# Reshaping a nanobody against a DUF4258 domain protein

The target, a DUF4258 domain-containing protein from Pseudomonadota: MNMTSHARTRQSQRAVPPLIVDWLDRYGTREADGRGAEIVYFNKQSKRTLERDAGKRVVDLLGQYFDAYLVVEDEKVITVGHRYKRVRRA

The starting nanobody (VHH), the binder: QVQLVESGGGLVQAGGSLRLSCAASRSISSLIIMGWYRQAPGKQRELVADIASFGDTKYADSVKGRFTIARDNAKNTAYLQMNSLKPEDTAVYYCNAVIFTRRSVELWGQGTQVTVSS

Modelled complex:
Amino acid sequence: MNMTSHARTRQSQRAVPPLIVDWLDRYGTREADGRGAEIVYFNKQSKRTLERDAGKRVVDLLGQYFDAYLVVEDEKVITVGHRYKRVRRA
Amino acid sequence: QVQLVESGGGLVQAGGSLRLSCAASRSISSLIIMGWYRQAPGKQRELVADIASFGDTKYADSVKGRFTIARDNAKNTAYLQMNSLKPEDTAVYYCNAVIFTRRSVELWGQGTQVTVSS
């Protein structure tokens, strides 16, 4: 998935590993945001599908990232974030 | 074909330390978890520690504060530093890895005996 320079910076600032961006692309639910972009996020079904494919061990280790989301416009990731704000100390 | 090569076990007195190593025989970008399980005689195999490719870790409660897992992604190698060892840590320790592309595939090492004498 192509990412803008802004999205890469925000991915680092929001502590969203590249694997999680890939999972959102592959398993995430897509909804129009009403402004010409799509929000990609994990819902209950996407988590169940991911657990089926990746196993419980993977979900248990990495489940802290299930509040992550992407904003996608013109098939490019323009923003990466967490639905619940995280305090990050650089 | 990917194999896990284990080293570092042995006999040690209670209170001592050991460091286990587990290397994947090939570089694989989809190698997302490495870790250790252990199995004592007559018991089920139990998770000891996991580490993700980007550094997140999980430990069994019985080893927290005594064991530290680390990973060198450039060498496809995980390390388990075991400090303050107790006789109840005696077990066969199995390296485990998870490769995830379309579905997860688990890899297992042959096991390394760790024996802690009182």

The site is mostly helical. Target Pro17, Leu19, Trp23, Tyr27, Leu50, Ala54, Val58, Leu61, Leu62 and Tyr65 offer nonpolar surface, alongside polar Arg26, Asp53, Arg57 and Gln64. Numbering is sequential along each chain, not by an antibody scheme.

The structures and the effect of each sequence change are inferred by computation, not measured. Each variant is built on and compared with the template, the best design so far.

## 1. R103E

With R103E, predicted binding goes down. Binder Arg103, in CDR3, only grazes target Asp53, yet the glutamate variant has no reliable placement. Repulsion between the two acids is a plausible cause. The starting design remains the template.

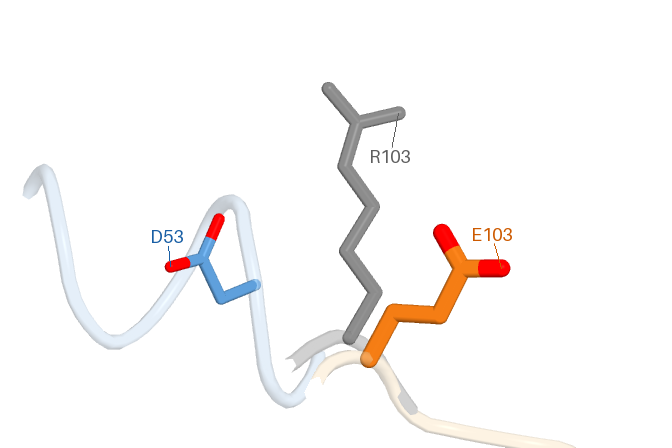
R103E beside target Asp53, with the old side chain gray, the new one orange and target residues blue. Only one of the repeated predictions is pictured each time, with dashes for its possible hydrogen bonds; a bond that most other predictions lack is treated as absent in the text.

## 2. S104L

Judged against the template, S104L greatly diminishes predicted binding. Binder Ser104, in CDR3, pairs its backbone with that of target Asp53, and both packs against target Ala54 and hydrogen-bonds to its backbone. Leucine lacks the hydroxyl and is probably too bulky for so close an approach. No convincing complex emerges, and serine stays.

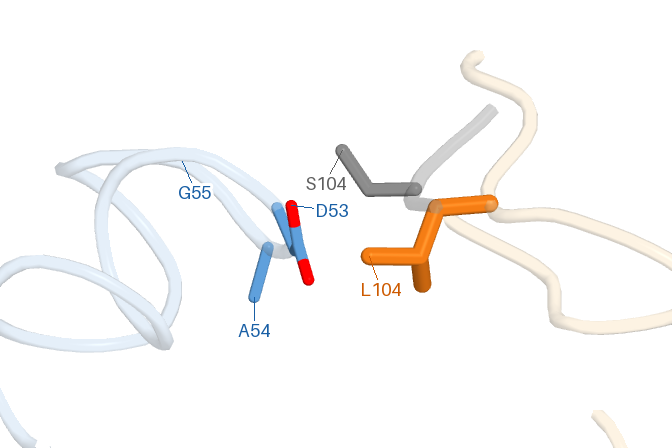
S104L laid onto the earlier pose, with target Asp53, Ala54 and Gly55.

## 3. F100W

The outcome of F100W is a predicted gain in binding. Binder Phe100, in CDR3, lies against target Trp23, Tyr27, Leu50, Asp53 and Ala54. Tryptophan trades Leu50 for Leu19, while binder Ile32 loses touch with target Val58. The larger ring probably covers this mostly nonpolar patch better. This variant becomes the template.

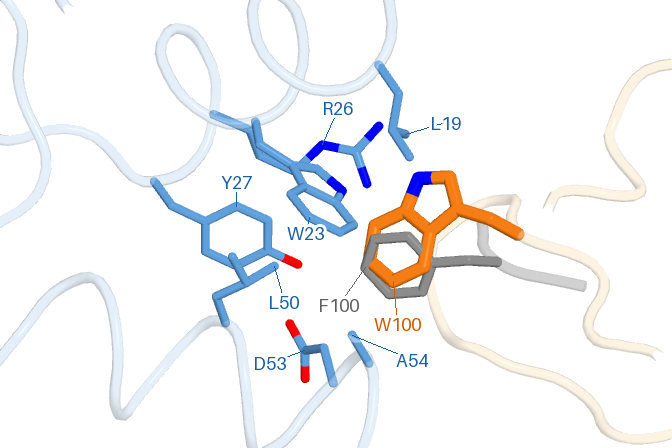
F100W among target Leu19, Trp23, Tyr27, Leu50, Asp53 and Ala54.

## 4. S30G/W100F

Variant S30G/W100F shows a loss in predicted affinity. Binder position 30, in CDR1, makes no stable contact as either residue. Phe100 returns to target Leu50 and gives up Leu19. Since this undoes the previous gain, the smaller ring is the likely cause, though glycine may contribute. Ser30 and Trp100 stay.

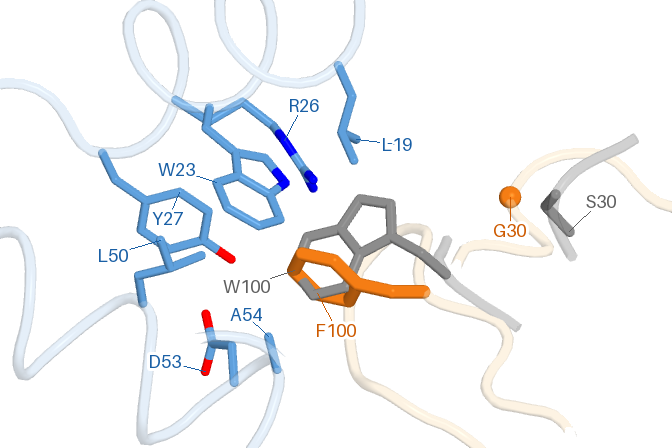
S30G/W100F, with target Leu19, Trp23, Tyr27 and Leu50.

## 5. I33D

I33D leads to lower predicted affinity. Binder Ile33, in CDR1, rests on target Val58 and Leu61. With aspartate the nanobody docks differently, and Asp33 forms salt bridges to target Arg10 and Arg14 and hydrogen bonds to His6 and Thr79. The original nonpolar patch probably cannot accommodate a charge. Isoleucine is retained.

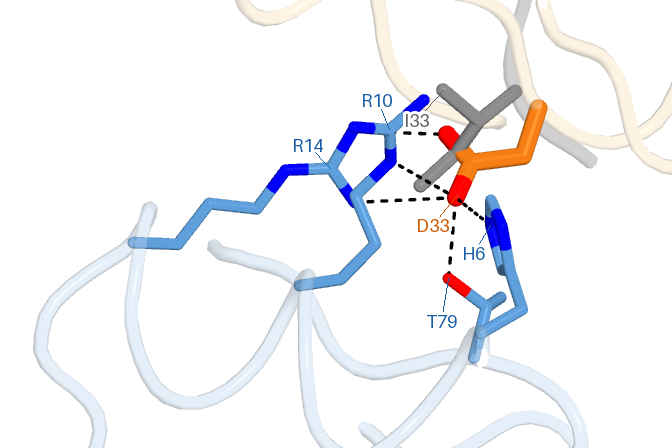
I33D, with the old binder laid onto the new pose, near target His6, Arg10, Arg14 and Thr79.

## 6. D56S/V98N

When the binder takes D56S/V98N, its predicted affinity falls steeply. In CDR2, Asp56 hydrogen-bonds to target Gln64 and Tyr65; serine keeps the Gln64 bond and meets Leu61, but leaves Tyr65. In CDR3, Val98 brushes target Arg57 and Val58, whereas asparagine presses a polar amide against Val58. Binder Thr101 also loses its backbone hydrogen bond to target Arg26. The two effects cannot be separated, and neither replacement is kept.

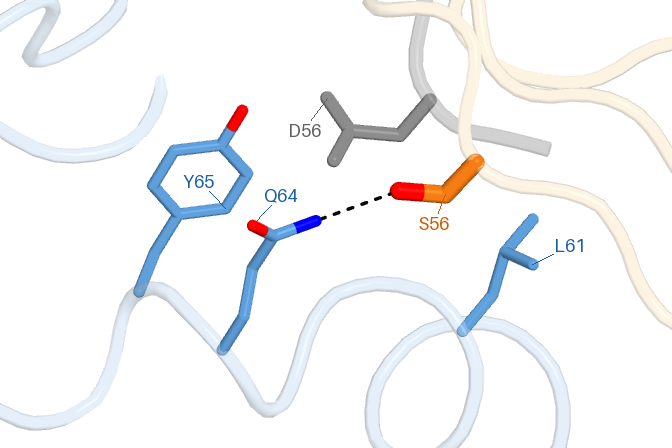
D56S with target Leu61, Gln64 and Tyr65.

## 7. V98E

For V98E, predicted binding is sharply down. Glutamate might seem a natural partner for target Arg57, but the variant finds no dependable pose. Binder Val98 also borders target Val58, so the cost of burying a charge may outweigh any attraction. Valine stays.

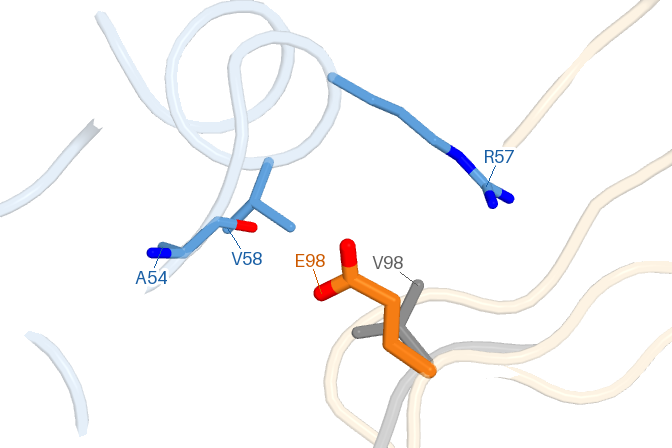
V98E laid onto the earlier pose, with target Ala54, Arg57 and Val58.

## 8. F54P

Relative to the template, F54P leaves predicted binding about the same. Binder Phe54, in CDR2, sits against target Pro17, Leu19, Leu62 and Tyr65, and proline keeps all but Leu19. Binder Ala52 now reaches target Leu61 and Leu62, and Ile32 regains Val58, although binder Asp50 leaves Leu61. These shifts may offset the smaller side chain. The template is unchanged.

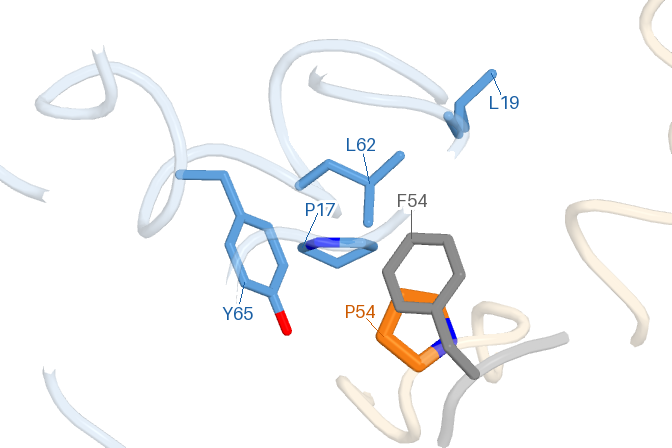
F54P with target Pro17, Leu19, Leu62 and Tyr65.

## 9. I33F/R103K

The result of I33F/R103K is a large predicted loss of binding, with no trustworthy arrangement of the complex. Phenylalanine may crowd target Val58 and Leu61, where binder Ile33 fits. Lysine preserves the positive charge near target Asp53 and looks milder, but neither replacement is tested alone. Both are dropped.

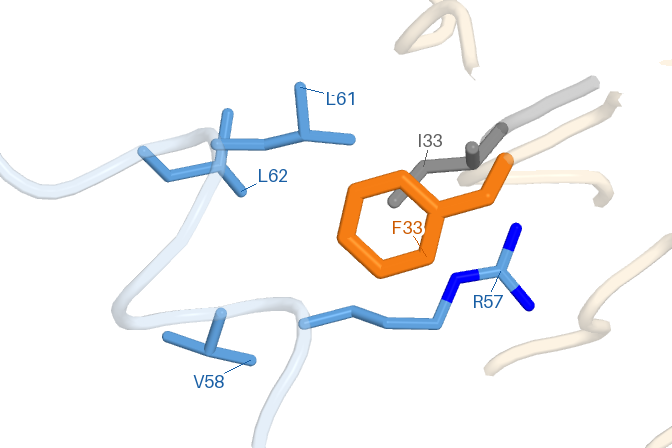
I33F with target Arg57, Val58, Leu61 and Leu62.

## 10. F54D

Variant F54D has much lower predicted affinity, and its placement is uncertain. It puts a carboxylate where binder Phe54 meets target Pro17, Leu19, Leu62 and Tyr65. Since proline is tolerated, the trouble is probably charge on a nonpolar surface more than loss of the aromatic ring. The template stands.

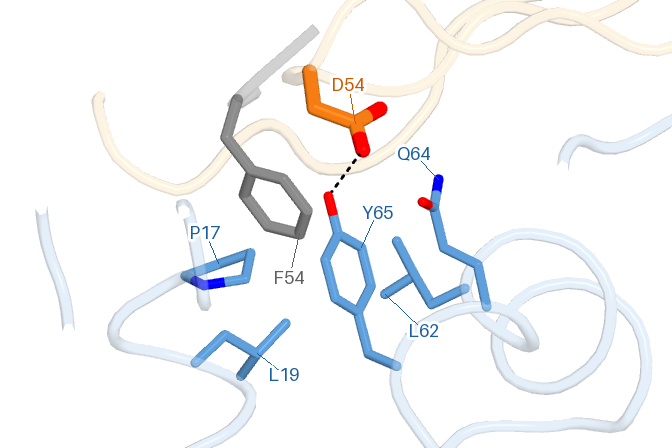
F54D with target Pro17, Leu19, Leu62, Gln64 and Tyr65.

## 11. F54M/N96D

F54M/N96D brings a gain in predicted affinity. Flexible, nonpolar Met54 retains the phenylalanine's contacts with target Pro17, Leu19, Leu62 and Tyr65. In CDR3, binder Asn96 packs against and hydrogen-bonds to target Arg57, whereas aspartate forms a salt bridge. Either replacement could be responsible, and both enter the template.

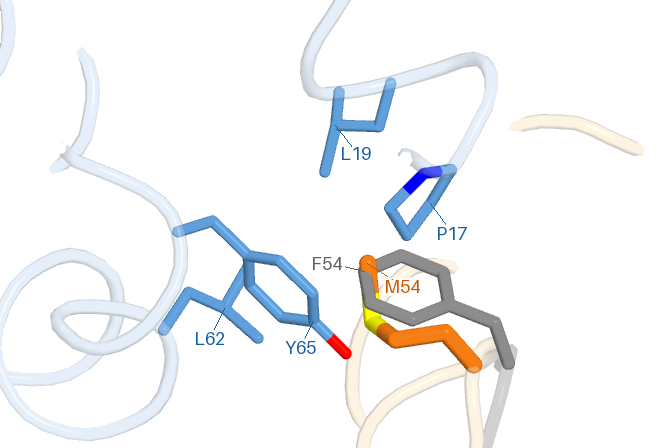
F54M with target Pro17, Leu19, Leu62 and Tyr65.

## 12. D56Y

With D56Y in the binder, predicted affinity falls. Tyrosine lies against target Gln64 and Tyr65 without the aspartate's hydrogen bonds, and binder Met54 loses target Leu19. The bulky ring may disturb how CDR2 seats. It is not carried forward.

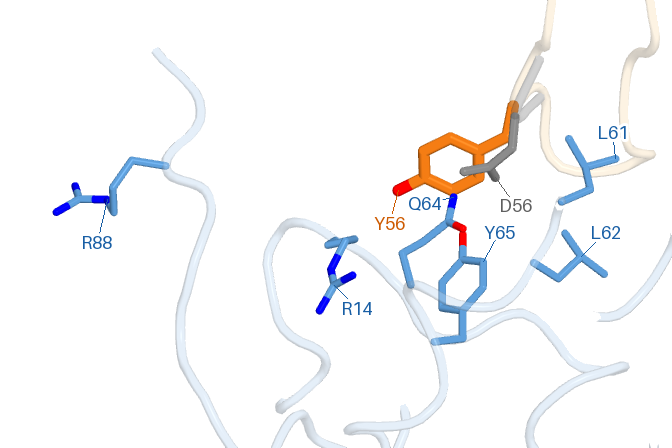
D56Y with target Leu61, Leu62, Gln64 and Tyr65.

## 13. A52F

For A52F, predicted binding moves neither up nor down appreciably. Binder Ala52, in CDR2, touches target Leu61, and phenylalanine extends to Pro17, Leu19 and Leu62 as well. But binder Met54 loses target Leu19, Leu62 and Tyr65. The two side chains appear to compete for one surface, so alanine stays.

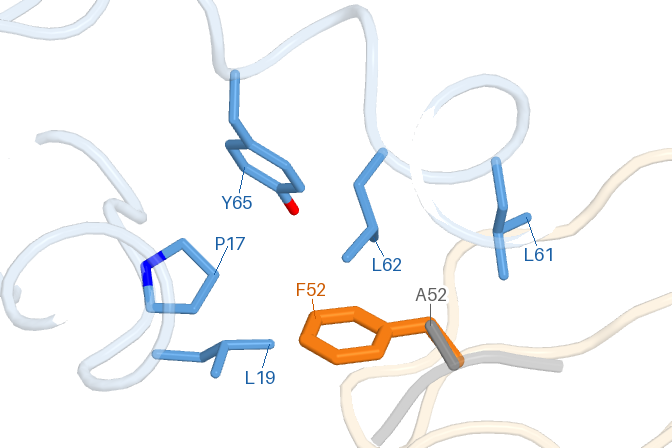
A52F with target Pro17, Leu19, Leu61, Leu62 and Tyr65.

## 14. D56L

Compared with the template, D56L makes no real difference to predicted binding. Leucine gives up binder Asp56's hydrogen bonds but packs against target Leu62, Gln64 and Tyr65. Nonpolar contact can apparently substitute for those bonds. The template keeps aspartate.

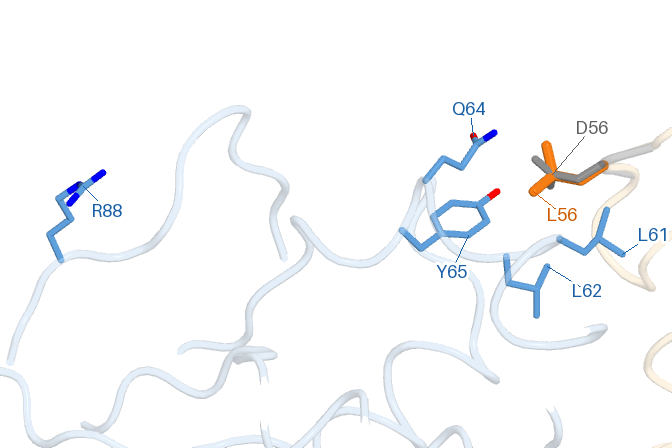
D56L with target Leu61, Leu62, Gln64 and Tyr65.

## 15. D96T

The outcome of D96T is stronger predicted binding. Threonine exchanges the salt bridge to target Arg57 for a hydrogen bond and packing. Binder Val98 also settles against Arg57, though Met54 loses target Tyr65. Binder Asp50 and Glu106 already pair with this arginine, so close fit may be worth more than another acid. Thr96 joins the template.

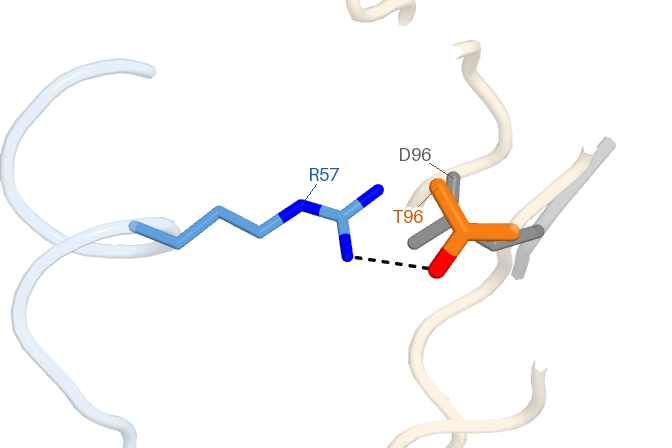
D96T beside target Arg57.

## 16. D56P

Variant D56P gains in predicted affinity. Proline forgoes the hydrogen bonds to target Gln64 and Tyr65 and rests on Leu62 and Tyr65, while binder Met54 recovers Tyr65. Leucine reaches these residues too without a gain, so proline's compact ring or its restraint of the CDR2 backbone may be what helps. This becomes the template.

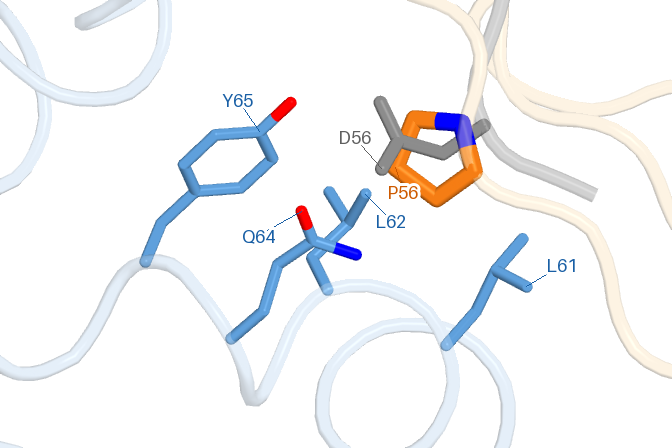
D56P with target Leu61, Leu62, Gln64 and Tyr65.

## 17. G35L

G35L leads to a large drop in predicted affinity. Binder Gly35, in CDR1, only skims target Arg57, and the leucine variant yields no well-defined complex. A side chain here probably intrudes on the space that the arginine occupies. Glycine stays.

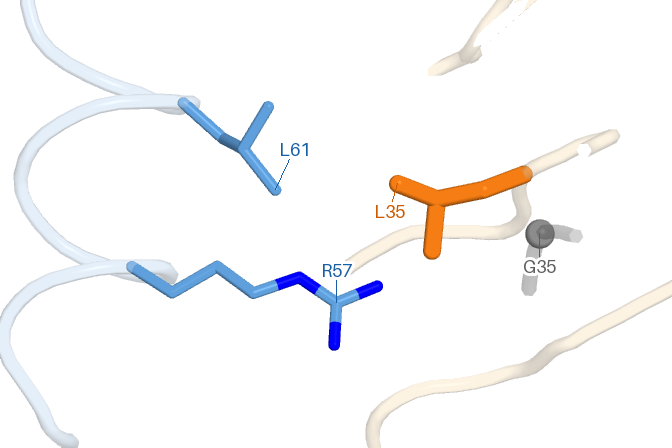
G35L with target Arg57 and Leu61.

## The final design

The best design is variant 16, which carries F54M/D56P/N96T/F100W. It is predicted to bind far better than the start, with a confidently modelled interface.

Its sequence: QVQLVESGGGLVQAGGSLRLSCAASRSISSLIIMGWYRQAPGKQRELVADIASMGPTKYADSVKGRFTIARDNAKNTAYLQMNSLKPEDTAVYYCTAVIWTRRSVELWGQGTQVTVSS

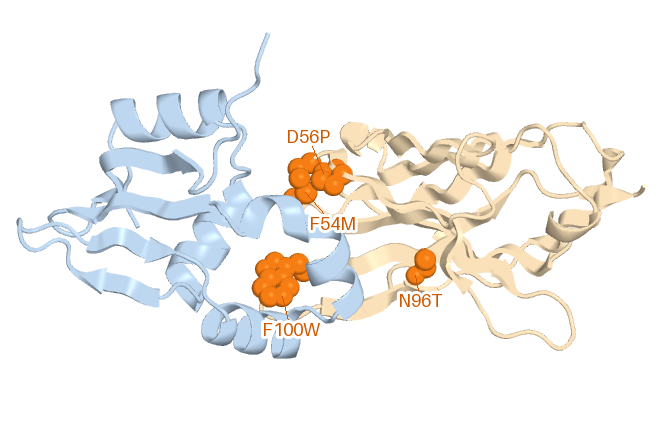
The final complex, target pale blue and binder pale orange, with side chains that differ from the start as orange spheres.

## What this target wants

The predictions favor nonpolar side chains sized to each patch. Binder position 100 does better with tryptophan than phenylalanine against target Leu19, Trp23 and Tyr27. Ile33 suits target Val58 and Leu61. In CDR2, an uncharged, nonpolar residue at 54 and proline at 56 together cover target Pro17, Leu19, Leu62 and Tyr65, and enlarging Ala52 adds nothing.

Target Arg57 is the polar centre of the modelled interface. It takes salt bridges from binder Asp50 and Glu106, a hydrogen bond from neutral Thr96 and packing from Val98, with Gly35 apparently leaving it room. Small, polar binder Ser104 holds CDR3 close to target Asp53 and Ala54, while the backbone of Thr101 bonds to target Arg26.

The predictions disfavor acids at binder positions 33, 54, 98 and 103, leucine in place of Gly35 or Ser104, and tyrosine at 56. Even a residue that hardly touches the target may leave little freedom for replacement.